# Antibody design against a Campanilevirus DUF4326 domain-containing protein

The antibody Fv in this review covered a mostly helical surface of a DUF4326 domain-containing protein from Campanilevirus. On that surface, a hydrophobic patch of leucine, tyrosine and alanine lay among charged and polar side chains.

Target sequence: MCYANITVVNLKKTPAGPRGVFVGRGSPLGNPFPTRVKADRQKVITRYKNWLLRKYEEGDGSIHKELAKLVRMAKEPEGVQLRCYCKPLDCHGDVIKELVEALIQLEQEEA

Starting design: VH: QVQLQESGPGLVKPSETLSLTCAVSGYSINSGYTWGWIRQPPGKGLEWIGSIHHSGRTNYNPSLKSRVTISVDTSKNQFSLKLSSVTAADTAVYYCAGRPDDQISYSNWGQGTLVTVSS VL: QSVLTQPPSVSAAPGQKVTISCSGSSSIIGAGLVSWYQQLPGTAPKLLIYDDFFRASGIPDRFSGSKSGTSATLGITGLQTGDEADYYCGTKSIEHPGVFGGGTKLEIK

All structures were predicted, and every binding outcome was computed from their interfaces rather than measured. Binder residues carry H: for the heavy chain or L: for the light chain, while target residues have no prefix. Numbering is sequential along each chain. The starting design served as the first lead.

## 1. L:Ser27 to Met

L:Ser27, in CDR-L1, rested against the target's Ala102. Changing it to Met was predicted to be neutral, and the starting design stayed in place. The longer side chain also reached Gln105 and Leu106, while the H:Asp102 backbone lost its hydrogen bond to Asn50. The added reach apparently brought no net benefit.

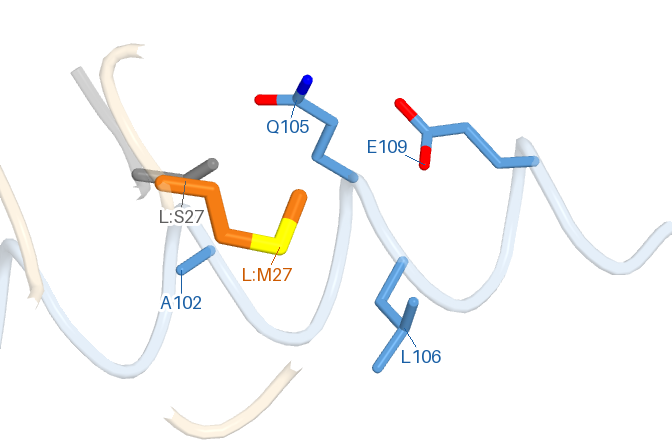
L:Ser27 (gray) to Met (orange), with target residues Ala102, Gln105, Leu106 and Glu109 in blue. Throughout, dashed lines are the polar contacts of just the one model drawn; a bond that most other predictions lack is treated as absent in the text.

## 2. L:Gly30 to Met

The backbone of L:Gly30, in CDR-L1, hydrogen-bonded to Lys49. With Met here, the design was predicted to bind about as well as the current lead and was not kept. That hydrogen bond survived, but the new side chain found no partner, which probably explains the lack of effect.

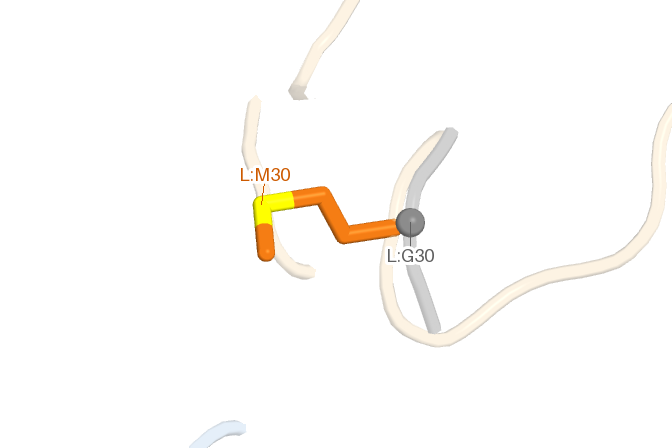
L:Gly30 to Met, with no target residue near enough to be drawn.

## 3. L:Lys92 to Tyr

In CDR-L3, L:Lys92 formed a salt bridge with Glu57. Tyr was predicted to strengthen binding, and this design became the current lead. The tyrosine hydrogen-bonded to Glu57 and lay against both it and Leu53. An uncharged side chain may suit this partly hydrophobic spot better than lysine, especially as H:Arg99 already supplied Glu57 with a countercharge.

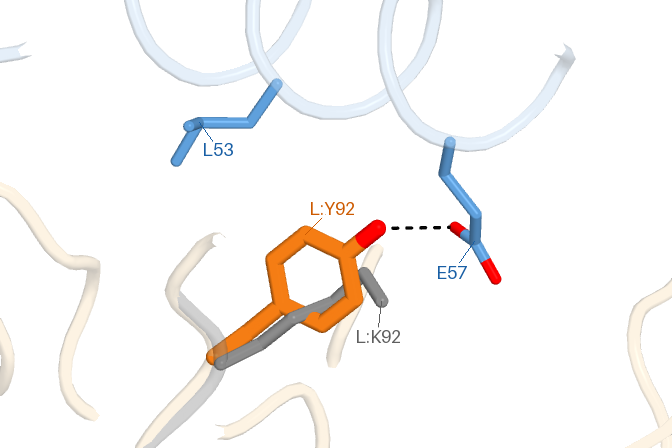
L:Lys92 to Tyr beside the target's Leu53 and Glu57.

## 4. L:Ile94 to Val

L:Ile94, in CDR-L3, sat on the hydrophobic patch of Tyr56, Leu99, Ala102 and Leu103. Trimming it to Val was computed to be neutral, so Ile stayed. Valine lost Ala102, which L:Ser27 now touched, but held the rest of the patch. The site seemed to tolerate a slightly smaller branched side chain.

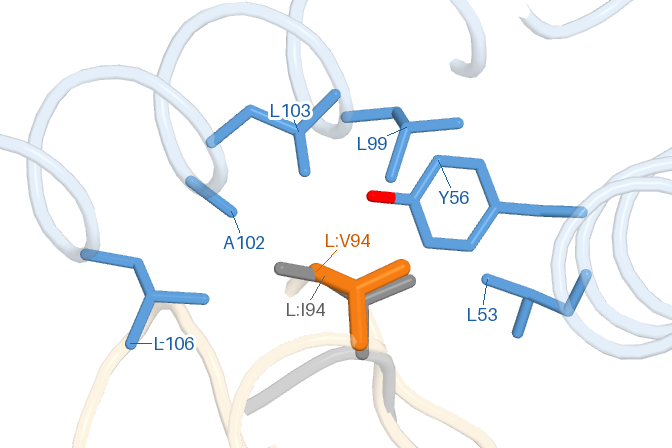
L:Ile94 to Val among the target's Leu53, Tyr56, Leu99, Ala102, Leu103 and Leu106.

## 5. L:Tyr92 to Asp

L:Tyr92 touched Leu53 and hydrogen-bonded to Glu57. Replacing it with Asp was predicted to weaken binding greatly, and the current lead stood. The tyrosine's contacts vanished, a negative charge now sat beside Glu57, and H:Asn59 lost its hydrogen bond to that glutamate. Repulsion between the carboxylates probably compounded the lost packing.

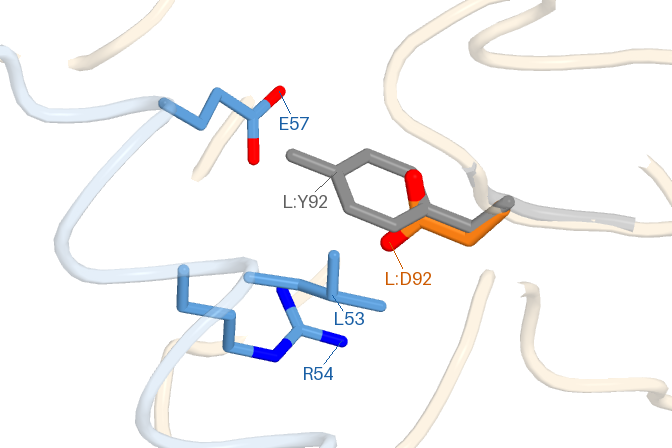
L:Tyr92 to Asp near the target's Leu53, Arg54 and Glu57.

## 6. H:Arg57 to Leu, L:Ala31 to Gln, L:Gly32 to Val, L:Phe53 to Leu

H:Arg57, in CDR-H2, lay along Glu57 and Glu58 and hydrogen-bonded to the Glu57 backbone. In CDR-L1, L:Ala31 touched Glu98 and the L:Gly32 backbone bonded to Lys49, while L:Phe53 in CDR-L2 met Gln42 and Thr46.

Together the changes were predicted to be strongly deleterious, and none was kept. The antibody could not be placed reliably on the target, so there were no new contacts to interpret and no single change could be blamed.

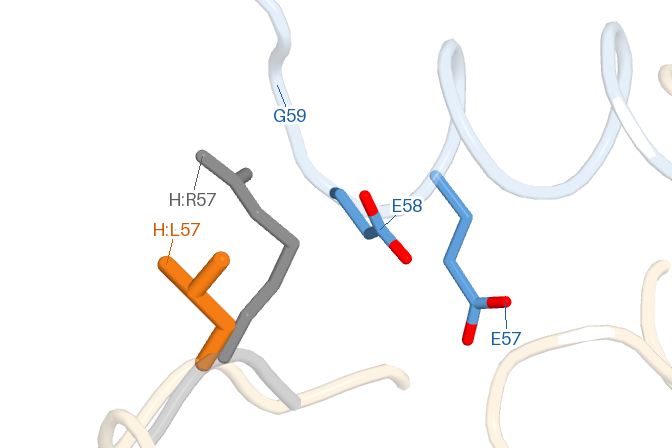
H:Arg57 to Leu, laid onto the earlier design's pose, with the target's Glu57, Glu58 and Gly59.

## 7. L:Phe53 to Leu

Here L:Phe53, the neighbor of Gln42 and Thr46, was changed alone. Predicted binding was essentially unchanged, and Phe was retained. Leucine shifted to Lys43, and L:Phe54 picked up Arg47. By itself, this change therefore seemed unable to account for the outcome of design 6.

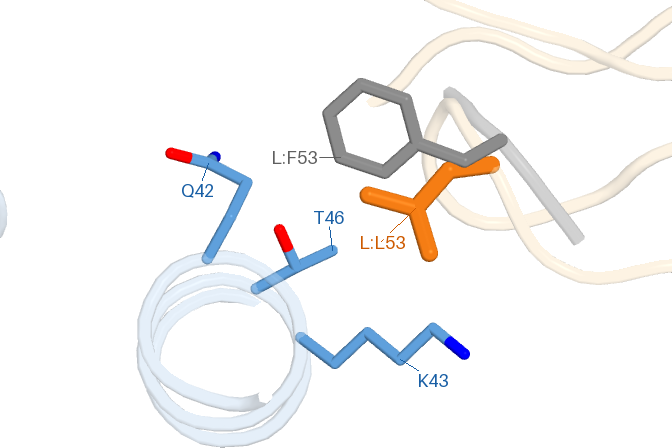
L:Phe53 to Leu with the target's Gln42, Lys43 and Thr46.

## 8. H:Ser51 to Asn, H:Arg57 to Asn, H:Ile104 to Leu, L:Phe54 to Trp

In CDR-H2, H:Ser51 only grazed Glu57, whereas H:Arg57 bonded to its backbone and also contacted Glu58. H:Ile104 in CDR-H3 leaned on Arg54, and L:Phe54 in CDR-L2 covered Lys43 and Thr46.

The combination was predicted to be neutral and was set aside. H:Leu104 added Asn50 and Leu53, but L:Trp54 lost Thr46 and both new asparagines made only marginal contact. Gains and losses may have canceled, or each may have mattered little.

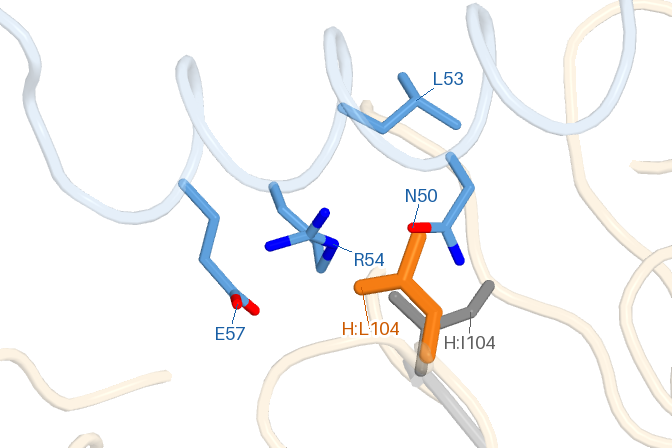
H:Ile104 to Leu with the target's Asn50, Leu53, Arg54 and Glu57.

## 9. H:Arg99 to Tyr, H:Gln103 to Tyr, L:Ser27 to Thr, L:Leu33 to Val

H:Arg99, in CDR-H3, made a salt bridge with Glu57, and L:Leu33, in CDR-L1, nestled against Lys49, Asn50 and Leu53. H:Gln103 merely brushed Arg54, as L:Ser27 did Ala102 and Gln105.

This design was predicted to bind far worse and was dropped. It yielded no trustworthy model of the complex. Removing the salt bridge and shortening the leucine were plausible causes, but neither was tested alone.

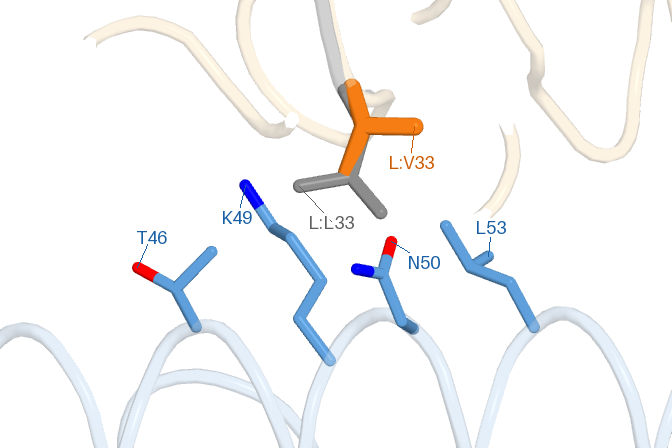
L:Leu33 to Val with the target's Thr46, Lys49, Asn50 and Leu53.

## 10. L:Gly32 to Leu

L:Gly32 engaged Lys49 through a backbone hydrogen bond. Leucine in its place was computed to be highly unfavorable, so Gly stayed. The bond persisted, and the loss of contact between L:Ile94 and Ala102 hardly explained so large an effect. The position may lack room for a side chain or need glycine's backbone flexibility, which would also fit design 6, with Val here.

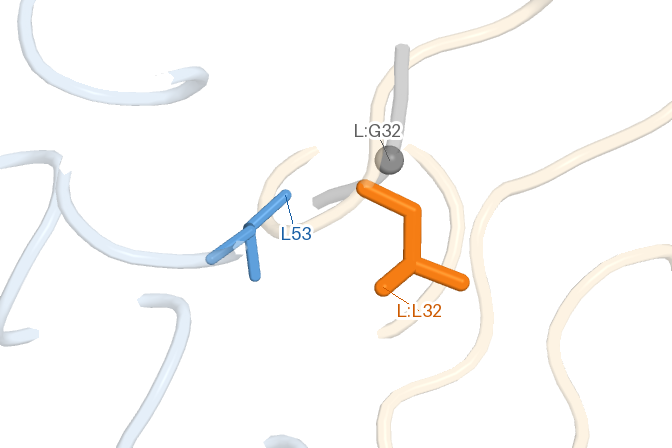
L:Gly32 to Leu next to the target's Leu53.

## 11. L:Pro97 to Phe

L:Pro97, in CDR-L3, had no consistent contact with the target. The change to Phe was predicted to be beneficial and was carried forward alongside L:Tyr92. The new ring reached Tyr56 and Glu57, and L:Tyr92 gained contact with Arg54. Covering more of this helix probably outweighed the loss of the hydrogen bond from H:Arg57 to the Glu57 backbone.

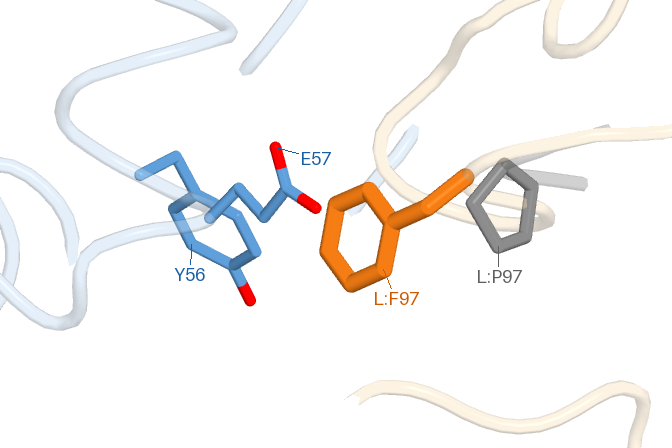
L:Pro97 to Phe with the target's Tyr56 and Glu57.

## 12. H:Asp101 to Ser, L:Gly30 to Arg, L:Tyr92 to His, L:Glu95 to Val

H:Asp101, in CDR-H3, and L:Gly30 made backbone hydrogen bonds to Arg54 and Lys49, respectively. L:Tyr92 contacted Leu53, Arg54 and Glu57. L:Glu95, in CDR-L3, touched Leu106 but lay close to the similarly charged Glu109.

The set was predicted to strengthen binding and became the current lead. Both backbone bonds remained, L:Arg30 added a salt bridge to Glu98, and L:Val95 settled onto Ala102, Leu103 and Leu106. L:His92 still touched Glu57, without the hydrogen bond. The new charge pair, wider hydrophobic contact and relief of repulsion could each have helped, though none was isolated.

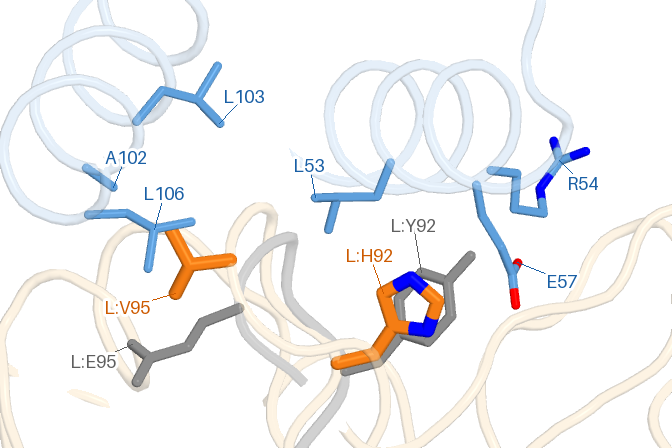
L:Tyr92 to His and L:Glu95 to Val, with the target's Leu53, Arg54, Glu57, Ala102, Leu103 and Leu106.

## 13. L:His92 to Ile, L:Ser93 to Thr, L:Val95 to Arg, L:Phe97 to Pro

Within CDR-L3, L:His92 touched Glu57 and L:Ser93 skimmed Leu53. L:Val95 covered Ala102, Leu103 and Leu106, while L:Phe97 lay on Tyr56 and Glu57.

Binding was predicted to weaken sharply, and the current lead was retained. L:Arg95 gained a salt bridge to Glu109 and a hydrogen bond to Gln105 but left both leucines. L:Ile92, L:Thr93 and L:Pro97 made little or no contact. The polar gains apparently could not replace the packing lost across the loop.

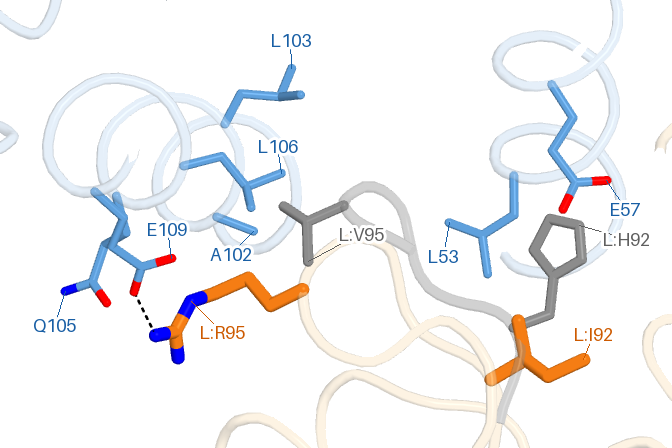
L:Val95 to Arg and L:His92 to Ile, with target residues including Leu53, Glu57, Gln105 and Glu109.

## 14. L:His92 to Leu

L:His92, which rested on Glu57, was next changed alone. Leu was predicted to be neutral, leaving His in place. The leucine scarcely reached Leu53 or Glu57, and L:Val95 lost Leu103. Close contact from this position thus seemed dispensable in the current lead.

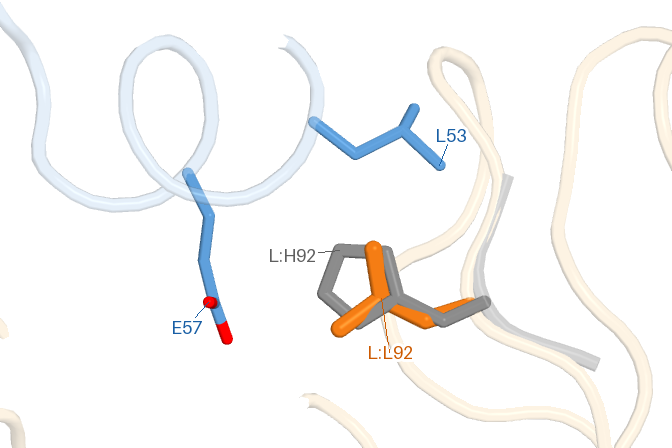
L:His92 to Leu beside the target's Leu53 and Glu57.

## 15. L:Phe53 to Trp

In the current lead, L:Phe53 touched only Gln42. Enlarging it to Trp was computed to be neither favorable nor unfavorable, and Phe stayed. The bigger ring also met only Gln42. Together with design 7, this suggested a peripheral position tolerant of different hydrophobic side chains.

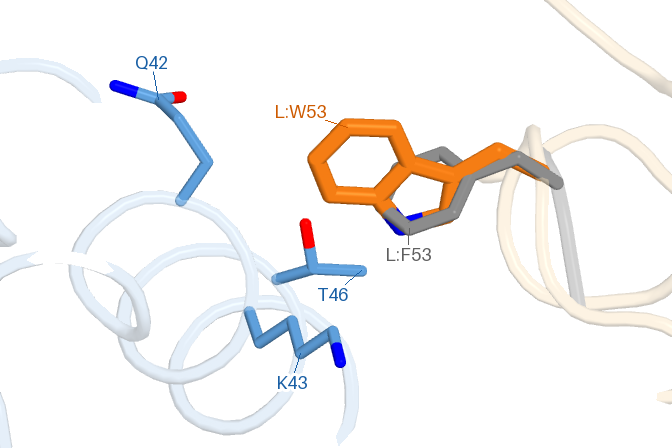
L:Phe53 to Trp with the target's Gln42, Lys43 and Thr46.

## 16. H:Tyr106 to Trp, L:Arg30 to Ser, L:Phe53 to Asp, L:His92 to Arg

H:Tyr106, in CDR-H3, had no stable partner on the target. L:Arg30 paired with Glu98 and bonded through its backbone to Lys49, L:Phe53 met Gln42, and L:His92 touched Glu57.

The design was predicted to bind worse and was not adopted. L:Ser30 kept the backbone bond but lost the salt bridge, and neither H:Trp106 nor L:Asp53 held the target. L:Arg92 formed a salt bridge with Glu57 and CDR-H2 gained hydrogen bonds, apparently too little to offset the losses. The share of each change remained unresolved.

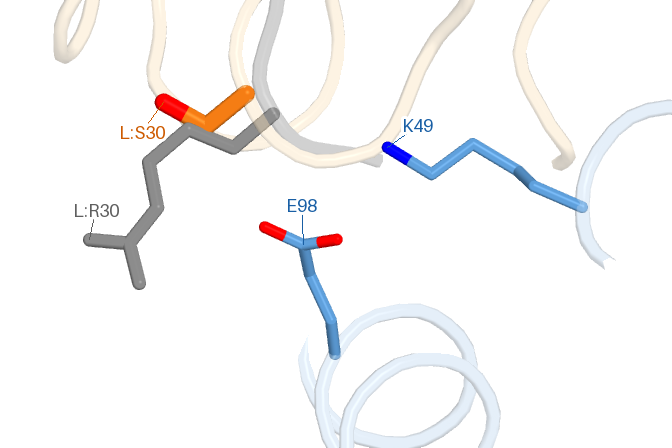
L:Arg30 to Ser with the target's Lys49 and Glu98.

## The final lead and what the predictions favored

Design 12 was the best overall and was predicted to bind far better than the start. It carried H:Asp101 to Ser, L:Gly30 to Arg, L:Lys92 to His, L:Glu95 to Val and L:Pro97 to Phe, and its interface was modelled with confidence.

Final design: VH: QVQLQESGPGLVKPSETLSLTCAVSGYSINSGYTWGWIRQPPGKGLEWIGSIHHSGRTNYNPSLKSRVTISVDTSKNQFSLKLSSVTAADTAVYYCAGRPSDQISYSNWGQGTLVTVSS VL: QSVLTQPPSVSAAPGQKVTISCSGSSSIIRAGLVSWYQQLPGTAPKLLIYDDFFRASGIPDRFSGSKSGTSATLGITGLQTGDEADYYCGTHSIVHFGVFGGGTKLEIK

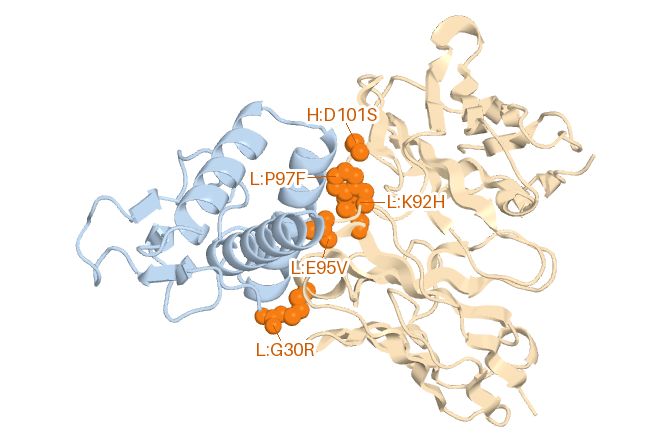
The final complex, with the target in pale blue, the binder in pale orange and side chains that differ from the start as orange spheres.

The predictions favored a hydrophobic CDR-L3 spread over Leu53, Tyr56, Leu99, Ala102, Leu103 and Leu106. That meant Ile or Val at L:94, an aromatic ring at L:97 and, on evidence from combined changes only, Val at L:95. At L:92 they favored an uncharged residue, with Tyr ahead of Lys and, later, Leu level with His.

Around this core, the favored designs kept H:Arg99 paired with Glu57, L:Leu33 against Lys49, Asn50 and Leu53, and the CDR-L1 backbone bonded to Lys49. The final lead added L:Arg30 opposite Glu98, although the separate worth of these contacts was not established. Extra bulk at L:27 or L:53 brought no predicted gain. The clearest things to avoid were an acid at L:92 beside Glu57, a bulky replacement for L:Gly32, and giving up CDR-L3 packing in exchange for polar contacts.